# A strand, a helix and a charged groove: reading edits to a minibinder against an aminoglycoside acetyltransferase

The surface covered here is a mixed one. Leucines L171, L174 and L189 offer greasy footholds, and around them lie acids (E135, E173, E188, D191) and bases (R132, K136, R140, R199). It belongs to aminoglycoside 6'-N-acetyltransferase from Actinomycetes, an enzyme of a family known for inactivating aminoglycoside antibiotics.

Nobody has measured binding here: the structures and the effects described are both the output of a structure prediction model.

Target sequence: MELRPVVEADLDVFDVAFQGEEGASPYQWFGFTSTVALREALRTRGLLAGADNMLAVTVNGELAGRVEWLERRWGRRDTSLCWEIAIGLLPAWRGRGVGTLAQRELVRYLFTHTRVERVQATTDPENLAEIRCLEKVGFRLEGRVRRAQWRGGRWHDQLLYSLLRDELDELDELREPGELREPDAPDELRDESHDGFARTTGT

Starting binder, a 76-residue minibinder: GLSREQKAELYAAAAERHRAAARQFPEDQPLYGTLFVLARRPNPDGTDTYAFNLVIRDENDTPLWSRIFRMEFPRQ

Predicted structure:
């Protein structure tokens, strides 16, 4: 998996693929969209450091989707800018570990090329696939943002996740030099019979 | 990988962290812990340093709390 700059041919694919609940995902279907504005931006100013920030996700040279980042501010822009990230994989590439790889690489890209302290993400509490991706990258759950997203004719909560620069640096220190920027193949350790991991019965 | 004894040590540490975090939730809230191995580094002294993500979930697999922690183990 590699990230690269978007080309116009990618936008043609996205225009067709990211429509409807199946194409866009049930958690990202906000109504019909068009890449006309993105295409104009790509031709005039690019999609790398402006209002529209996007990289293409590829697997062995084949287009798999896109990653994006948006400005967020917890104070003044000059002192308190952070990035909020988003991902949209083409339907054929979902459920293959690509999302974890792409989001980890995007976070690494943003911390390398910008001075932000914090990267954040939001996702629906029922979007278990994205939740797993964020957990595997090492994001921390910060809270539940109530009625934050209008979708499907009603308000939905969002889970707020973040990853700090020093947290990623610590994880990268633990990885061997010269390894590919692939996700660790996590051994998921579940012990439902263990006191701290088992179902807590609240008698 | 970790030995059976080292896994027991890991689970004990994770259980302690789970119980400490569980105090912020209602006593009748069912809680389930999940561990992810995020990274492992071999050290020159023959130990490995691991980073784990501990995630506490409800009965519907919804995450409620998460924290990364590190442990060192002798290499097997």
């Amino acid at each position: 998996m590699e990230l690269r700059p978007v080309v116009e041919a990618d936008l043609d694919v996205f225009d067709v693929a990211f429509q409807g609940e199946e194409g866009a995902s049930p958690y990202q279907w906000f109504g019909f969209t068009s890449t006309v504005a993105l295409r104009e931006a790509l031709r005039t100013r690019g999609l790398l450091a402006g209002a529209d920030n996007m990289l293409a996700v590829t697997v062995n040279g084949e287009l798999a989707g896109r990653v994006e980042w948006l400005e967020r501010r917890w104070g003044r822009r000059d002192t308190s800018l952070c990035w909020e990230i988003a991902i949209g994989l083409l339907p054929a590439w979902r459920g293959r570990g690509v999302g974890t790889l792409a989001q980890r690489e995007l976070v690494r890209y943003l911390f390398t090329h910008t001075r932000v302290e914090r990267v954040q993400a939001t996702t629906d509490p029922e979007n278990l696939a994205e939740i797993r991706c964020l957990e595997k990258v090492g994001f921390r759950l910060e809270g539940r943002v109530r009625r934050a997203q209008w979708r499907g004719g009603r308000w939905h909560d969002q889970l707020l996740y973040s990853l700090l620069r020093d947290e990623l640096d610590e994880l990268d220190e633990l990885r061997e030099p010269g390894e590919l920027r692939e996700p660790d193949a996590p051994d998921e350790l579940r012990d439902e019979s263990h006191d701290g991991f088992a179902r807590t019965t609240g008698t | 990988g970790l030995s059976r004894e080292q896994k027991a040590e890991l689970y004990a540490a994770a259980a302690e962290r789970h119980r400490a975090a569980a105090r912020q939730f209602p006593e009748d809230q069912p809680l389930y812990g999940t561990l992810f191995v995020l990274a492992r580094r071999p050290n020159p002294d023959g130990t490995d340093t691991y980073a784990f993500n501990l995630v506490i979930r409800d009965e519907n697999d919804t995450p409620l709390w998460s924290r990364i922690f590190r442990m060192e183990f002798p290499r097997q």

In the starting model, the binder's first strand does much of the work. Its L35 pairs backbone to backbone with the target's L189, and R41 does the same with L174. L38 rests on K136 and L171. On the second strand, N53 hydrogen-bonds through its side chain to the backbone of E135, while R57 forms a salt bridge with E135. The third strand lies near G138, R140 and L141, and the first helix leans towards L189, D191 and F197. Each candidate below changes the incumbent, the best design so far.

## L to R at position 31, P to F at position 42

Predicted affinity after L to R at position 31 and P to F at position 42 stands above that of the starting design, so this candidate becomes the incumbent. Position 31 is in the loop before the first strand, where L only grazes the target's A198; R reaches lightly towards R199 and T200. At the strand's far end, P42 sits against E176, and F42 settles on nothing in particular. The binder also shifts, and D61 loses its salt bridge with R132. These contacts don't explain the gain, and the two edits can't be separated.

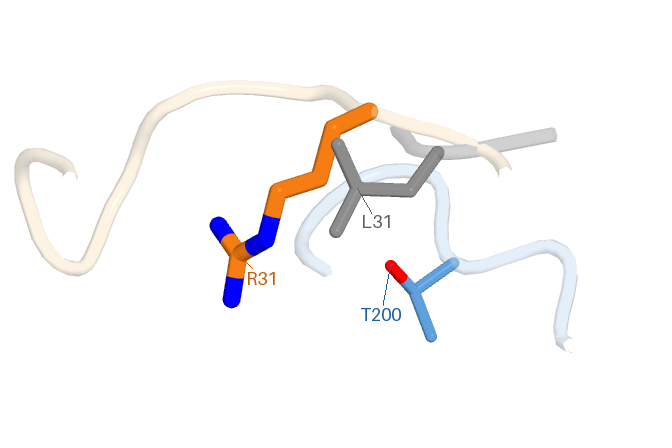
L to R at position 31, with the old side chain gray, the new one orange and the target's T200 blue. Dashes in these pictures mark polar contacts in a single prediction; a bond that most other predictions lack is treated as absent in the text.

## A to F at position 39, F to Y at position 42

So, the variant with A to F at position 39 and F to Y at position 42 versus the incumbent: it is predicted to bind far weaker, and the incumbent stays. A39 is a small first-strand residue lying against the target's L174 and R175. F39 moves to L171 instead, and the whole binder shifts. Y42, like F42, has no lasting contact. A plausible reason is size, since a large ring replaces a methyl group in a close-packed spot, though the edits came as a pair.

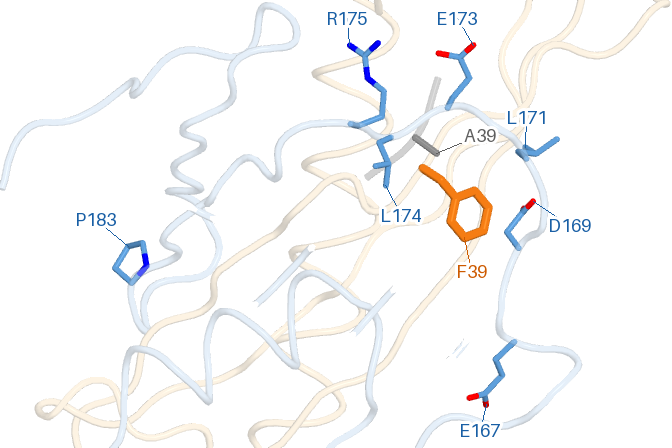
A to F at position 39, near the target's E167, D169, L171, E173, L174, R175 and P183.

## Y to R at position 32, V to F at position 37

According to the structural model, Y to R at position 32 with V to F at position 37 greatly decreases binding to the target; the incumbent is kept. Y32, at the start of the first strand, lies on the target's R199, whereas R32 only brushes G196. F37 gains a place on P183, and N53 adds a hydrogen bond to the backbone of F139, but the binder has moved. Putting a positive charge beside R199 probably suits this corner poorly. How much V to F contributes is unknown.

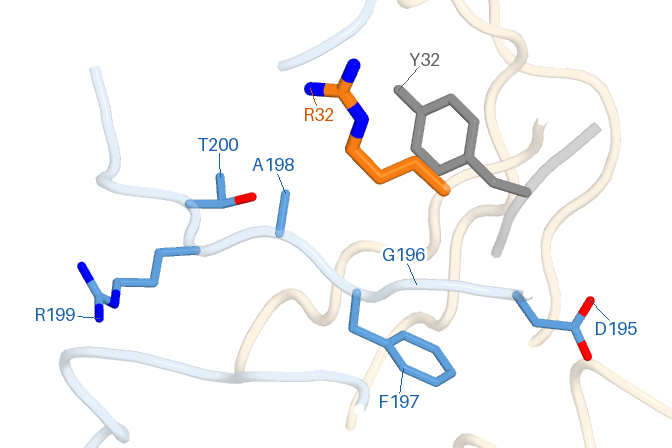
Y to R at position 32, near the target's D195, G196, F197, A198, R199 and T200.

## L to Y at position 38

For this binder, L to Y at position 38 is predicted to hinder binding, and the incumbent stays. L38 sits mid-strand against the target's K136 and L171. Y38 keeps both neighbours and adds G138, yet the binder shifts and A39 comes away from L174. The likely problem is bulk: the larger ring finds more to touch locally while disturbing the strand around it.

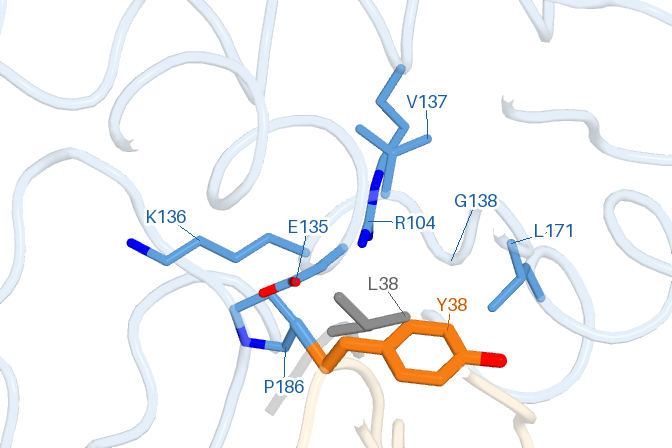
L to Y at position 38, near the target's R104, E135, K136, V137, G138, L171 and P186.

## L to M at position 10, F to Y at position 42

Affinity annotation for L to M at position 10 and F to Y at position 42: no predicted departure from the incumbent, which is retained. L10, on the first helix, has no steady partner, while M10 rests on the target's L189. Position 42 is without a lasting contact as either F or Y. The new helix contact seems to add little, perhaps because L189 is already held by L35.

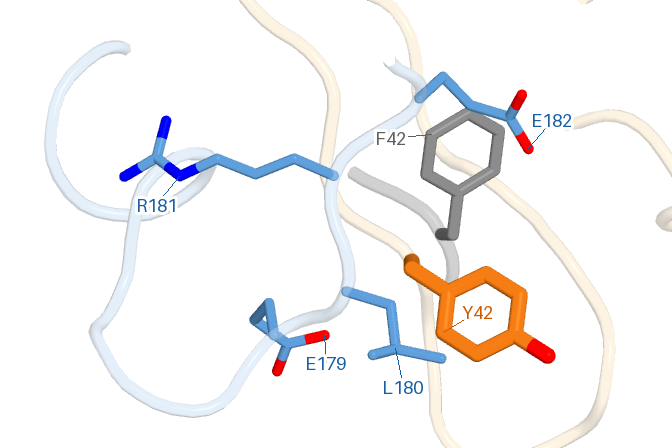
F to Y at position 42, near the target's E179, L180, R181 and E182.

## R to M at position 40, S to N at position 66

With R to M at position 40 and S to N at position 66, the binder likely ranks above the incumbent, and it takes over that role. R40, on the first strand, forms a salt bridge with the target's D184; M40 gives that up for light contact with L174 and L180. On the third strand, S66 hydrogen-bonds through its side chain to the backbone of L141. N66 keeps that bond, adds one to the backbone of F139 and lies against R140. D61 also gains a salt bridge with R199. N's longer polar side chain may well help, but the model doesn't test it apart from M40.

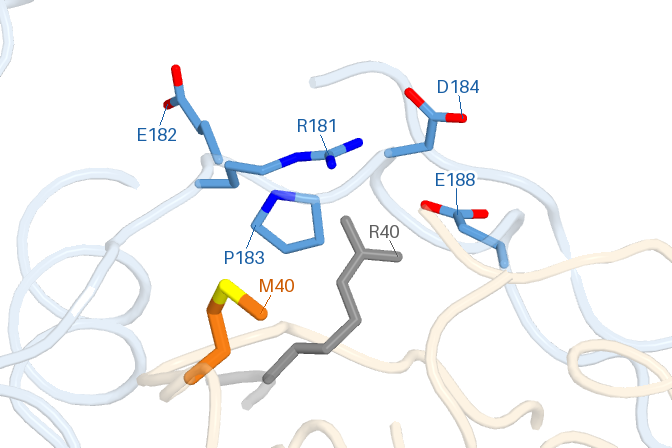
R to M at position 40, near the target's R181, E182, P183, D184 and E188.

## A to G at position 39

Predicted affinity after A to G at position 39 stands level with that of the incumbent, which remains. A39 lies on the target's L174 and R175; G39, with no side chain, just grazes L174. Y32 and D61 both let go of R199, while M40 settles on L180 and R41 gains a salt bridge with E173. These gains and losses may roughly cancel.

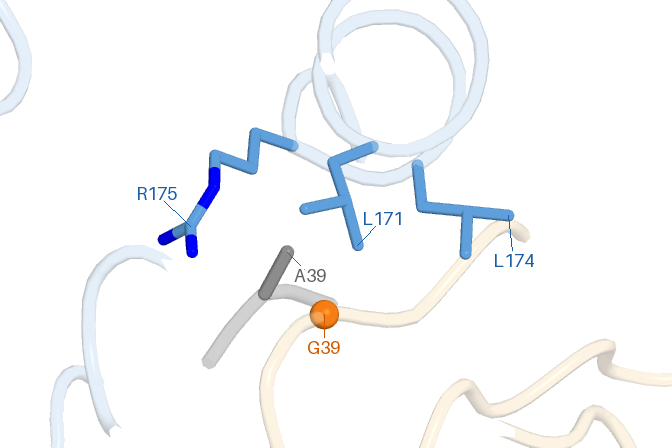
A to G at position 39, near the target's L171, L174 and R175.

## D to N at position 28, L to V at position 64

So, the variant with D to N at position 28 and L to V at position 64 versus the incumbent: the two are predicted to bind about the same, and the incumbent stays. Position 28 is in a loop away from any steady target contact, with or without its charge. On the third strand, V64 touches the target's L141 as lightly as L64 does. Both sites probably matter little, even though Y32 and D61 lose their contacts with R199.

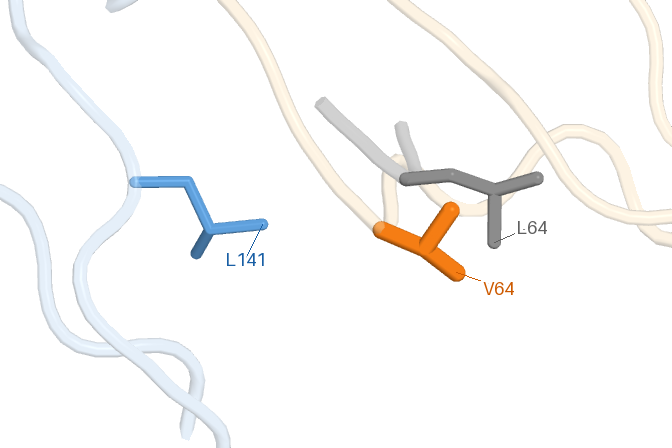
L to V at position 64, near the target's L141.

## H to Y at position 18, R to N at position 70

According to the structural model, H to Y at position 18 with R to N at position 70 leaves binding to the target about unchanged, so the incumbent holds. H18, on the first helix, has no steady contact in this pose, and Y18 lies against the target's F197, ring near ring. On the third strand, R70 rests on L174, which the shorter N70 hardly reaches. A gain at one end may offset a loss at the other.

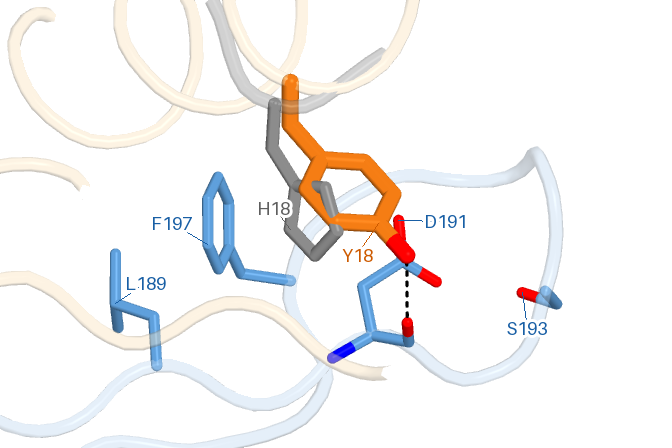
H to Y at position 18, near the target's L189, D191, S193 and F197.

## L to Y at position 38, Y to M at position 50

For this binder, L to Y at position 38 together with Y to M at position 50 is predicted to hinder binding badly; the incumbent is unchanged. Y38 keeps K136 and L171 and adds V137 and G138, including a side-chain hydrogen bond to the backbone of V137. On the second strand, Y50 grazes L174 and M50 doesn't. Y32 and D61 also release R199. As before, Y38 gains neighbours without a better prediction, which again fits a ring too bulky for the site.

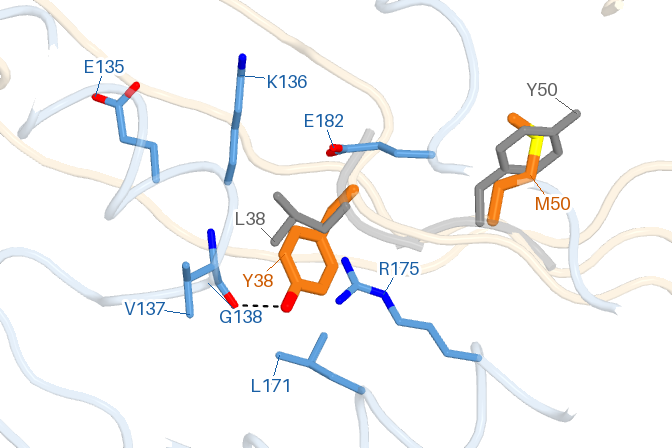
L to Y at position 38 and Y to M at position 50, near the target's E135, K136, V137, G138, L171, R175 and E182.

## A to V at position 14, A to I at position 39

Affinity annotation for A to V at position 14 and A to I at position 39: a predicted decline from the incumbent, which stays in place. On the helix, V14 gains contact with the target's F197. I39 keeps L174 and R175 and adds L171, but neighbouring L38 then loses L171 and its backbone hydrogen bond to R175. The larger I39 may be crowding L38 out, although V14 changed at the same time.

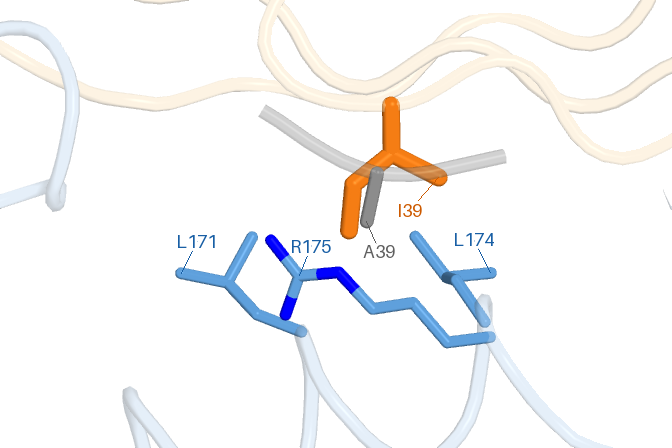
A to I at position 39, near the target's L171, L174 and R175.

## F to P at position 42

With F to P at position 42, the binder likely ranks alongside the incumbent, which is kept. F42 now lies on the target's E179, and P42 has no steady contact. Y11 and L35 pick up F197, while D61 loses R199. The strand's end seems to contribute little here, whether or not it carries a ring.

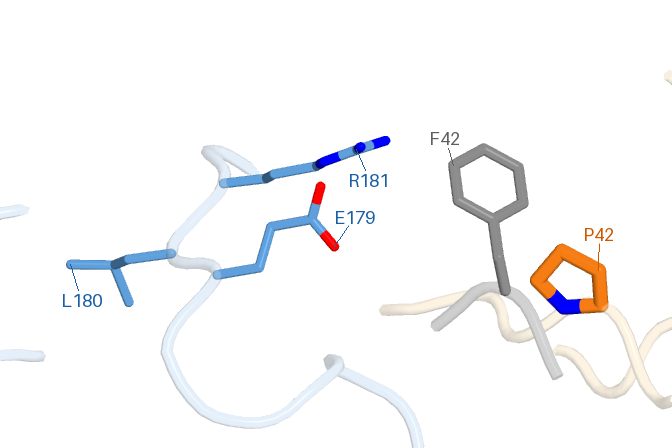
F to P at position 42, near the target's E179, L180 and R181.

## R to W at position 31

Predicted affinity after R to W at position 31 stands above that of the incumbent, and W31 is carried forward. R31 only skims the target's A198, whereas W31 lies on H194. Nearby, G33 gains backbone pairing with D191, T34 a hydrogen bond to E188, and F36 contact with K136. With just one edit made, the gain belongs to W. A broad aromatic side chain probably suits H194 and steadies the start of the strand.

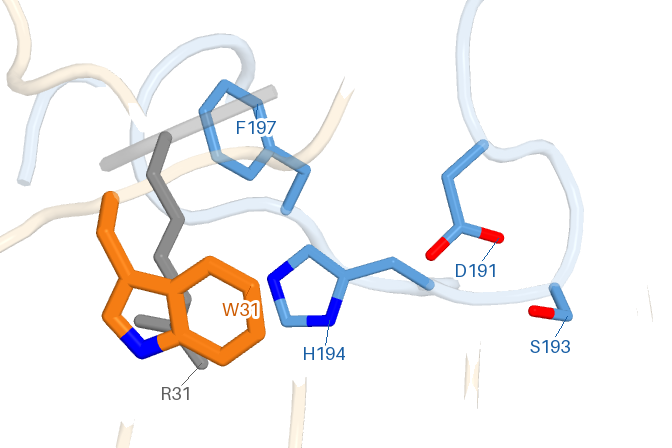
R to W at position 31, near the target's D191, S193, H194 and F197.

## T to V at position 49

So, the variant with T to V at position 49 versus the incumbent: it is predicted to bind far weaker, and the incumbent stays. On the second strand, T49 and V49 both rest on the target's L174. The differences lie elsewhere: the binder shifts, H18 leaves D191 and W31 leaves H194, while A14, H18 and L54 gather on F197. The two side chains are close in size, so the lost hydroxyl is the obvious suspect, but the contacts don't show why it matters.

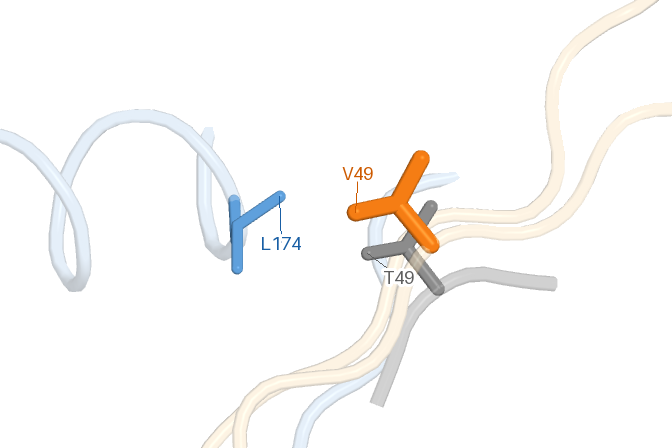
T to V at position 49, near the target's L174.

## F to D at position 42

According to the structural model, F to D at position 42 leaves binding to the target about unaffected, and the incumbent remains. F42 lies on the target's L180 in this pose. D42 gives that up and sits near E176, a like charge. That should be mildly unfavorable, yet the prediction barely registers it, perhaps because this strand end carries little of the binding.

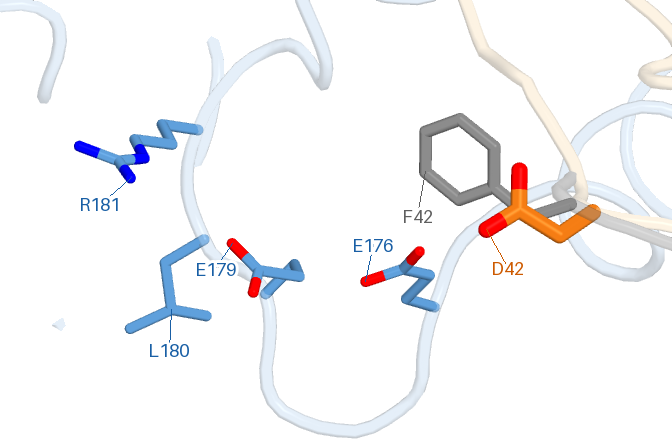
F to D at position 42, near the target's E176, E179, L180 and R181.

## F to Y at position 42, R to S at position 67

For this binder, F to Y at position 42 with R to S at position 67 is predicted to hinder binding, so the incumbent is kept. Y42 stays on the target's L180. On the third strand, R67 lies along R140 despite the matching charge, and the short S67 reaches nothing. H18 also lets go of D191. The loss of R67's long side chain is the likelier cause, though the pair leaves that open.

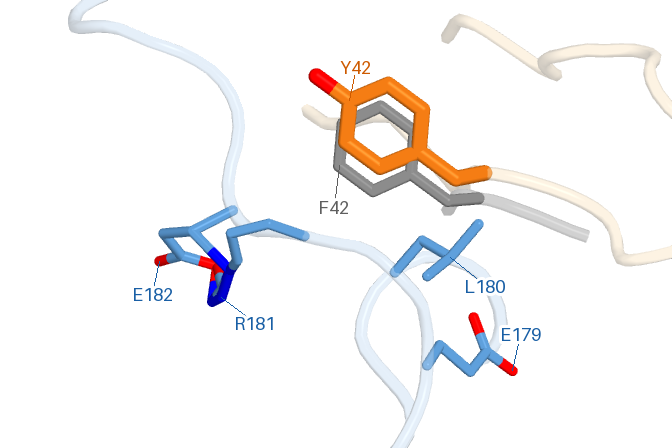
F to Y at position 42, near the target's E179, L180, R181 and E182.

## L to F at position 38, R to V at position 57

Affinity annotation for L to F at position 38 and R to V at position 57: a large predicted decline from the incumbent, which stays. F38 keeps K136 and L171. On the second strand, R57 forms salt bridges with the target's E135 and E188, and V57 touches nothing. The binder shifts, and H18 and G33 both lose D191. Removing a positive charge that faces two acids is a plausible reason, but F38 may share the blame.

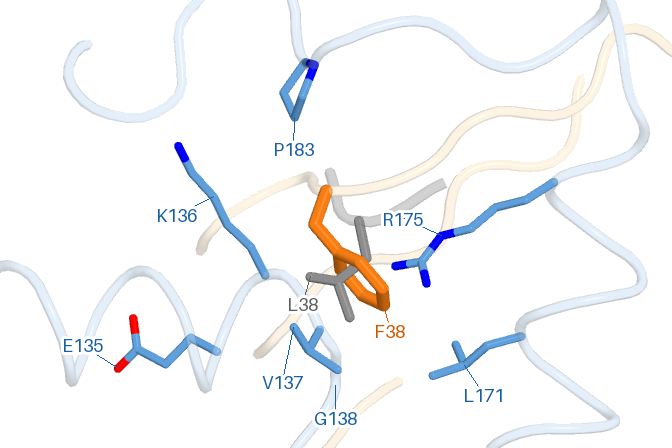
L to F at position 38, near the target's E135, K136, V137, G138, L171, R175 and P183.

## L to F at position 38, F to Y at position 42

With L to F at position 38 and F to Y at position 42, the binder likely ranks far below the incumbent, which is again retained. L38 rests on K136 and L171, and F42 on L180. For the variant, the model settles on no reliable placement, so there are no new contacts to interpret and no local reason to offer.

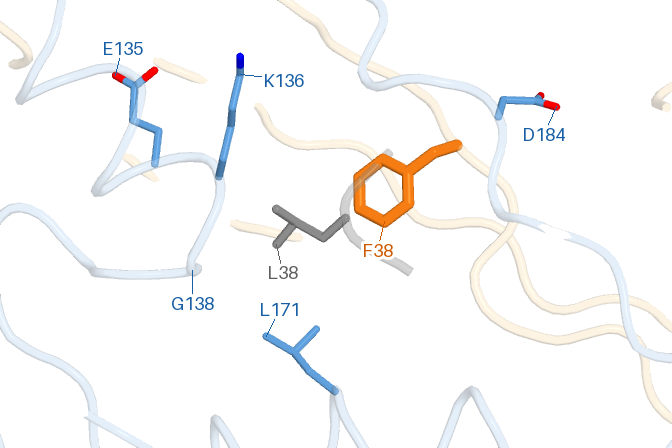
L to F at position 38, with the variant laid onto the earlier design's pose, near the target's E135, K136, G138, L171 and D184.

## The best design

The overall best is the incumbent that carries W31, M40, F42 and N66. It is predicted to bind far better than the starting design, and its modelled interface is confident.

Final binder: GLSREQKAELYAAAAERHRAAARQFPEDQPWYGTLFVLAMRFNPDGTDTYAFNLVIRDENDTPLWNRIFRMEFPRQ

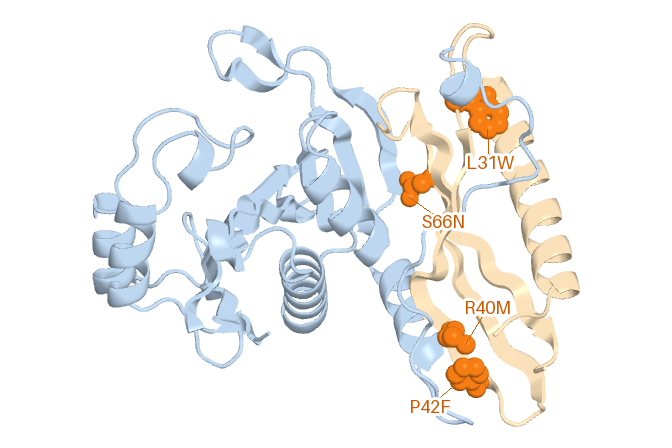
The whole final complex, with the target pale blue, the binder pale orange and the side chains that differ from the start shown as orange spheres.

## What this target wants from a binder

The predictions favor a first strand that is anchored at its start and slim in its middle. At position 31, a broad aromatic is best supported: W alone improves on R, beside the target's H194. Around it, G33 and L35 pair through their backbones with D191 and L189.

Position 38 wants L, against K136 and L171. Y is predicted to be worse on its own, and both Y and F fare far worse in pairs, even where the local contacts survive. Position 39 wants something small: A and G are level, while I and F accompany declines, each alongside another edit.

On the second strand, T49 is worth keeping, although the reason is unclear. R57 faces the acids E135 and E188, so a positive charge makes sense there; its removal was modelled only together with F38. On the third strand, N66 suits the exposed backbone of F139 and L141, and R67 looks useful along R140, but neither is isolated.

Position 42 is forgiving: P and D each match F when changed alone, and Y's results depend on its companions. The edits at 10, 18, 28, 64 and 70 also make little predicted difference in the pairs modelled.

The main things to avoid are bulk at 38 and 39 and, more tentatively, a positive charge at 32 beside R199. Extra contact is a poor guide by itself: Y38 touches more of the target than L38 and is still predicted to bind weaker. What matters more is whether an edit lets the rest of the strand and helix stay where they are.